# Engineering a nanobody against a carboxypeptidase regulatory-like domain

The target is a carboxypeptidase regulatory-like domain-containing protein from Thermodesulfobacteriota.

Target sequence: MRNHLSVFLLTLVFLCCATHGAHAHKVNIFAYVEGGTVFTESYFPDGKPVSGGLIEVQDTKGNKLLEGKTDEKGLFSFPLPKNENLTIIINATMGHKNSFLLKESEM

Starting nanobody, numbered sequentially along the chain: EVQLVESGGGLVQAGGSLRLSCVASGITISNYMLAWYRQPPGNERDWVATIDSEKIYYADSVKGRFTVSRDNAKNTLYLQMNSLEPEDTATYYCWDFNNDIWGQGTLVTVSS

All structures and binding effects described here are computed predictions that only experiments could confirm.

## 1. Positions 52 and 97

The first mutant puts leucine in place of Asp52 in the binder's CDR2 loop and valine in place of Phe97 in CDR3. Asp52 has no steady partner on the target, while Phe97 rests against target Asp59, Leu65 and Lys82.

Predicted binding is much stronger than for the starting design, and this mutant becomes the running best. Leu52 lies against target Pro79 and Pro81, and Val97 touches target Lys82 and forms a backbone hydrogen bond with it. Leucine plausibly suits the nonpolar proline rings better than a charged aspartate does, although either edit could account for the gain.

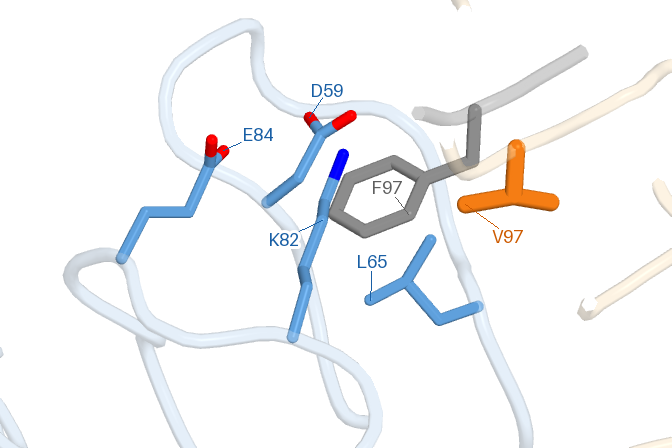
Valine in place of Phe97 near target Asp59, Leu65 and Lys82, with the old side chain gray, the new one orange and target residues blue. Dashes in these pictures mark polar contacts in a single prediction; some don't hold up in repeat predictions, and the text doesn't count them.

## 2. Positions 57 and 98

Next come leucine in place of Tyr57 in CDR2 and lysine in place of Asn98 in CDR3. Tyr57 leans on target Leu66, and Asn98 only grazes target Pro81 and Lys82.

The pair makes predicted binding much weaker, so neither edit is kept. The mutant cannot be placed reliably on the target, leaving its contacts unknown. Losing the aromatic ring may cost packing, and the new lysine may be repelled by target Lys82.

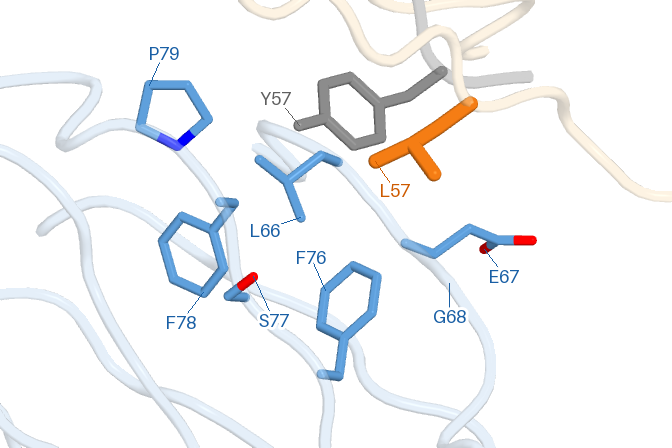
Leucine in place of Tyr57, with target Leu66, Glu67 and Phe76 to Pro79.

## 3. Positions 53 and 98

This mutant carries isoleucine in place of Ser53 in CDR2 and phenylalanine in place of Asn98. Both original residues make only glancing contact, Ser53 with target Pro79 and Asn98 with target Pro81 and Lys82.

Predicted binding is far weaker, and the running best stands. No dependable bound arrangement emerges. One or both sites may lack room for a larger, hydrophobic side chain.

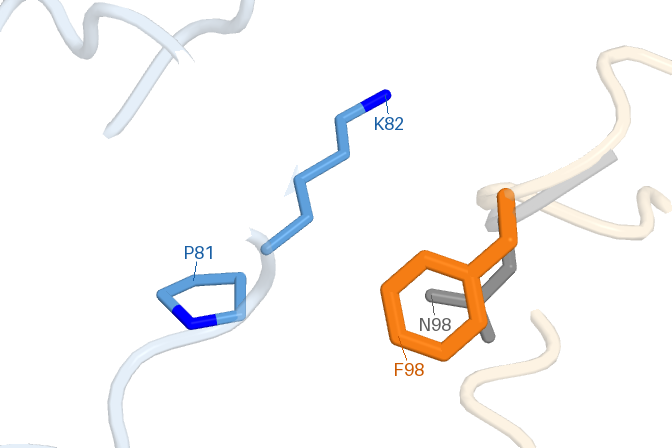
Phenylalanine in place of Asn98, overlaid on the earlier design's pose beside target Pro81 and Lys82.

## 4. Positions 52 and 100

The edits are serine in place of Leu52 and, in CDR3, tyrosine in place of Asp100. Leu52 covers target Pro79 and Pro81, while Asp100 forms a salt bridge with target Lys61.

With much weaker predicted binding, the mutant is set aside. Its position on the target is uncertain, but serine offers little nonpolar surface and tyrosine has no negative charge to pair with a lysine. Either loss could be responsible.

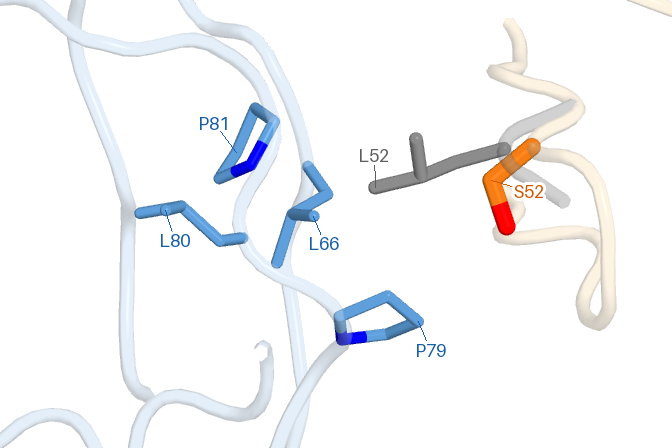
Serine in place of Leu52, overlaid on the earlier design's pose beside target Leu66, Pro79 and Pro81.

## 5. Position 97

Here the only edit is lysine in place of Val97, which touches target Lys82 and makes a backbone hydrogen bond to it.

Predicted binding becomes much weaker, so valine stays. The modelled complex is too uncertain to show new contacts. Lysine has the same backbone atoms to offer, which points to its side chain: a long, positive group probably fits poorly beside target Lys82.

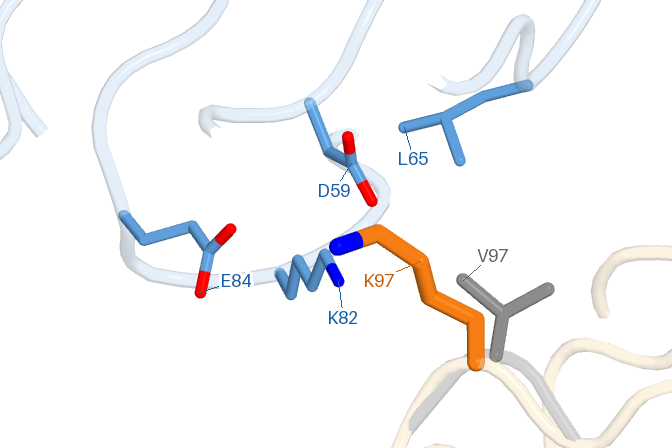
Lysine in place of Val97, overlaid on the earlier design's pose beside target Asp59, Leu65 and Lys82.

## 6. Position 52

This mutant has threonine in place of Leu52, the binder residue that spans target Pro79 and Pro81.

The result is far weaker predicted binding, and leucine is retained. No trustworthy complex is found. Because this edit stands alone, it shows that the prediction depends heavily on position 52. Threonine is shorter and more polar than leucine, and probably cannot cover the prolines as well.

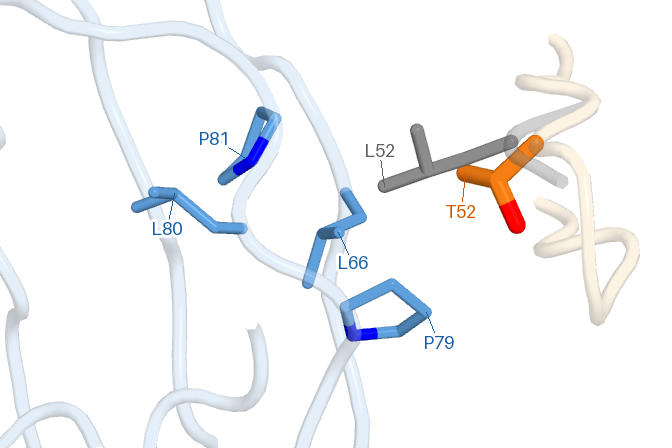
Threonine in place of Leu52, with target Leu66, Pro79 and Pro81.

## 7. Position 57

The binder now receives glutamine in place of Tyr57, which sits against Leu66 on a target strand.

Predicted binding is much weaker than for the running best, and the edit is dropped. The mutant has no well-defined placement. A flexible, polar amide is likely a poor substitute for a flat ring against a hydrophobic leucine.

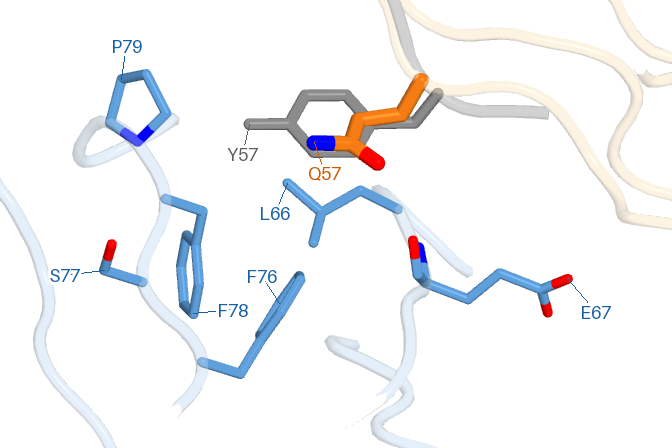
Glutamine in place of Tyr57, with target Leu66, Phe76 and Phe78.

## 8. Position 57

Another mutant puts arginine in place of Tyr57, again altering the side chain that meets target Leu66.

Tyrosine stays, because predicted binding with arginine is far weaker. The new contacts cannot be read with any confidence. Arginine is large and has a flat end group, but it is charged, so size alone seems insufficient at this nonpolar contact.

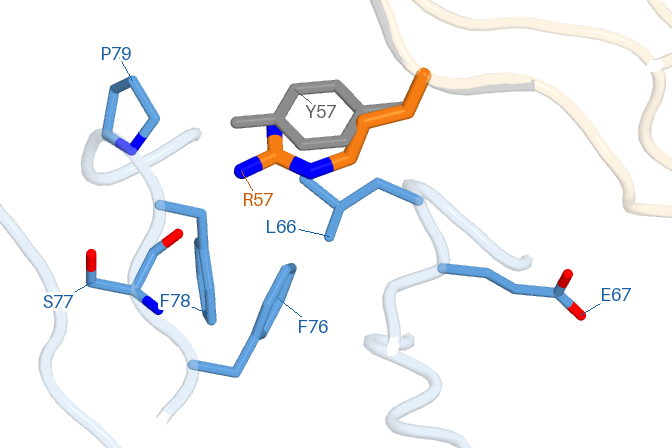
Arginine in place of Tyr57, overlaid on the earlier design's pose beside target Leu66, Glu67 and Phe78.

## 9. Position 55

The edit is glutamine in place of Lys55, a CDR2 residue that lies against target Pro79.

Predicted binding is stronger, and the mutant becomes the running best, carrying Gln55 along with Leu52 and Val97. Glutamine touches the same proline, so the contacts do not explain the gain. Removing a positive charge may help at a target site that already holds Lys61, Lys64 and Lys82.

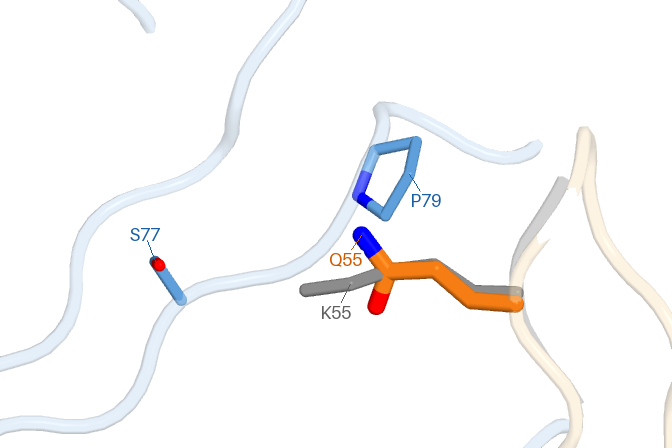
Glutamine in place of Lys55, with target Ser77 and Pro79.

## 10. Position 53

This mutant has asparagine in place of Ser53, which just brushes target Pro79.

Predicted binding is essentially unchanged, and the running best keeps serine. Asn53 makes the same faint contact with the proline. A modestly larger polar side chain appears to be tolerated here without adding anything useful.

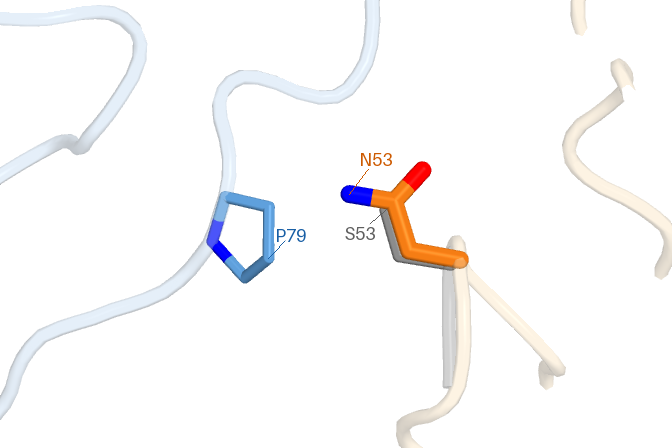
Asparagine in place of Ser53, beside target Pro79.

## 11. Position 55

Next is tryptophan in place of Gln55, one of the binder residues resting on target Pro79.

This time predicted binding is weaker, and glutamine remains. Trp55 still meets Pro79, but the binder's Leu52 loses its contact with target Pro81. The bulky ring may disturb how CDR2 sits over the prolines, so that the edit keeps its own contact at a neighbour's expense.

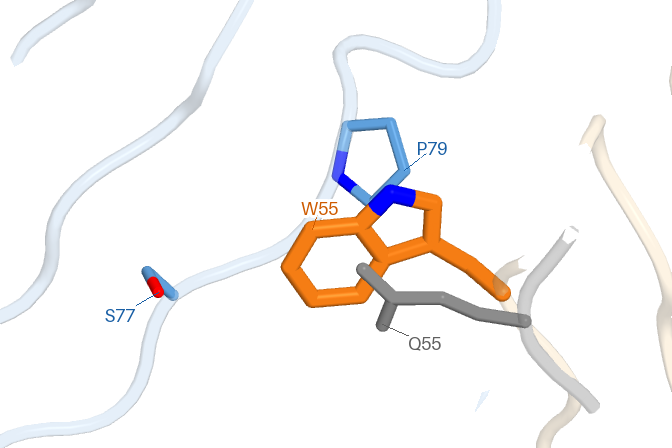
Tryptophan in place of Gln55, with target Ser77 and Pro79.

## 12. Position 53

The binder takes aspartate in place of Ser53, at the fringe of the contact with target Pro79.

There is no appreciable change in predicted binding, so the edit is not carried forward. Asp53 also only skims the proline. The negative charge probably stays exposed to solvent, where it neither finds a partner nor pays a penalty for burial.

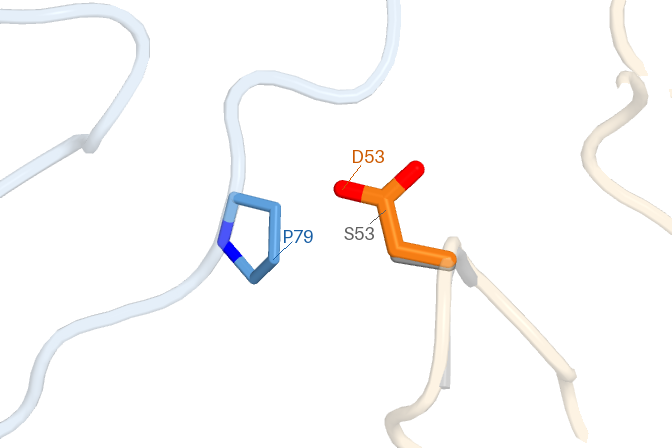
Aspartate in place of Ser53, beside target Pro79.

## 13. Positions 97 and 100

Two CDR3 edits come together: phenylalanine in place of Val97, restoring the starting residue, and tyrosine in place of Asp100. Val97 has a backbone hydrogen bond to target Lys82, and Asp100 pairs with target Lys61.

Predicted binding is much weaker, and both edits are discarded. No reliable complex is available to inspect. Tyr100 also appears in mutant 4, which casts suspicion on losing the salt bridge, but in each case the accompanying edit could explain the result.

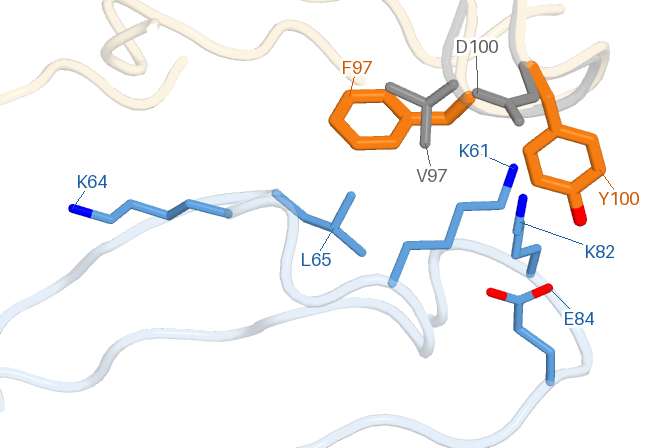
Phenylalanine in place of Val97 and tyrosine in place of Asp100, overlaid on the earlier design's pose beside target Lys61, Leu65 and Lys82.

## 14. Positions 59 and 95

This mutant combines histidine in place of Ala59 in CDR2 with aspartate in place of Trp95 in CDR3. Ala59 scarcely reaches target Glu67, whereas Trp95 presses against target Asn63 and Leu65.

Together the edits give far weaker predicted binding, leaving the running best as it is. His59 only grazes target Lys64 and Glu67, and Asp95 finds no steady partner. The binder shifts, and its framework residue Trp47 no longer rests on target Leu65. Loss of the broad tryptophan surface at position 95 is a likely cause, though the histidine may contribute.

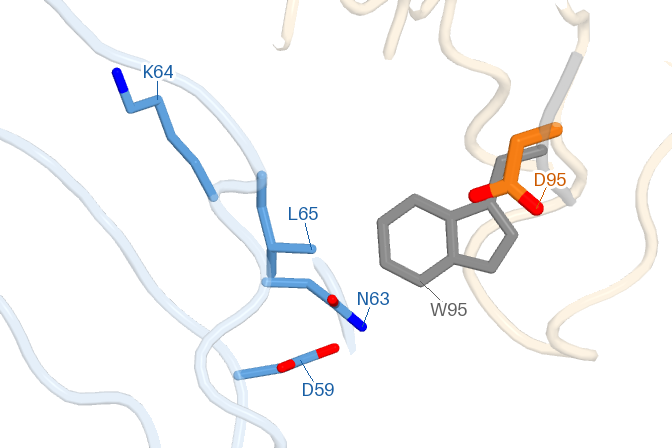
Aspartate in place of Trp95, with target Asp59, Asn63, Lys64 and Leu65.

## 15. Positions 55 and 57

The edits are leucine in place of Gln55 and phenylalanine in place of Tyr57. The outgoing residues contact target Pro79 and Leu66, respectively.

Predicted binding stays about the same, and neither edit is adopted. Each new side chain keeps its predecessor's contact. Unless opposing effects cancel, this suggests that position 57 needs the aromatic ring more than the hydroxyl, and that position 55 accepts different uncharged residues of moderate size.

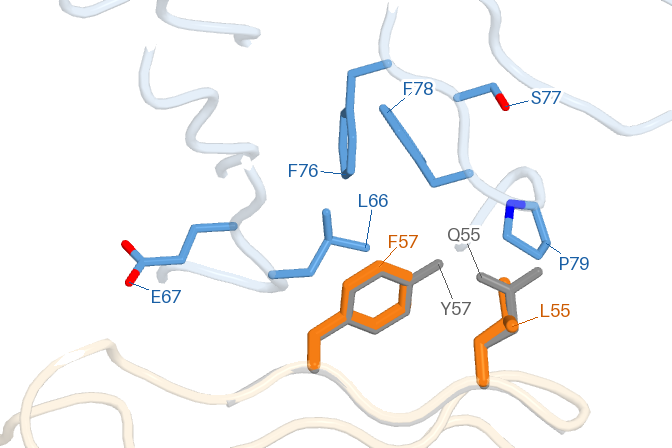
Leucine in place of Gln55 and phenylalanine in place of Tyr57, with target Leu66, Phe78 and Pro79.

## 16. Position 33

In CDR1, the mutant has valine in place of Met33, which touches target Leu65 and Pro81.

The edit makes predicted binding stronger and joins the running best. Val33 keeps the contact with Pro81 and gives up the one with Leu65, while the binder's Trp47 gains a hydrogen bond to the backbone of target Leu65. The shorter side chain may let the framework settle more favorably against the target strand.

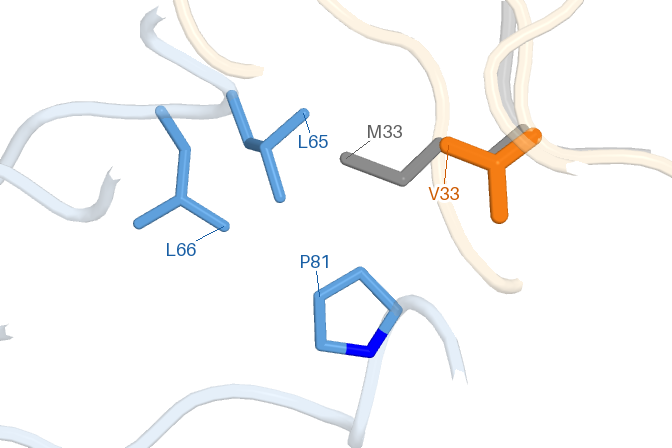
Valine in place of Met33, with target Leu65, Leu66 and Pro81.

## The resulting design

The best design overall is mutant 16, which differs from the start by Val33, Leu52, Gln55 and Val97. Its predicted binding is much stronger than that of the starting nanobody, and its interface is modelled with confidence.

Final sequence: EVQLVESGGGLVQAGGSLRLSCVASGITISNYVLAWYRQPPGNERDWVATILSEQIYYADSVKGRFTVSRDNAKNTLYLQMNSLEPEDTATYYCWDVNNDIWGQGTLVTVSS

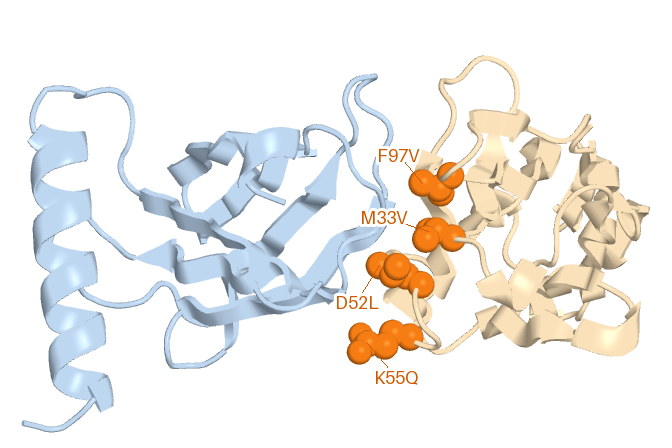
The whole final complex, with the target pale blue, the binder pale orange and the side chains that differ from the start as orange spheres.

## What this target wants from a binder

The predictions favor a binder that covers two largely nonpolar target patches. Around target Leu65 and Leu66, they favor the aromatic side chains of binder Trp47, Trp95 and Tyr57, with phenylalanine apparently acceptable at 57. Binder Tyr37, Trp47 and Thr50 add hydrogen bonds to the target backbone. Over target Pro79 and Pro81, they favor leucine at binder position 52, a compact valine at 33 and an uncharged, medium-sized residue at 55. Position 53 accepts serine, asparagine or aspartate.

In CDR3, the favored design keeps Val97 against target Lys82, Asn98 hydrogen-bonded to the backbone of target Pro81, and Asp100 paired with target Lys61.

The predictions disfavor small polar residues at binder position 52, lysine or tryptophan at 55, glutamine or arginine at 57, and lysine at 97. Binder Trp95, Asn98 and Asp100 also seem best left alone, although the evidence for them comes only from paired edits.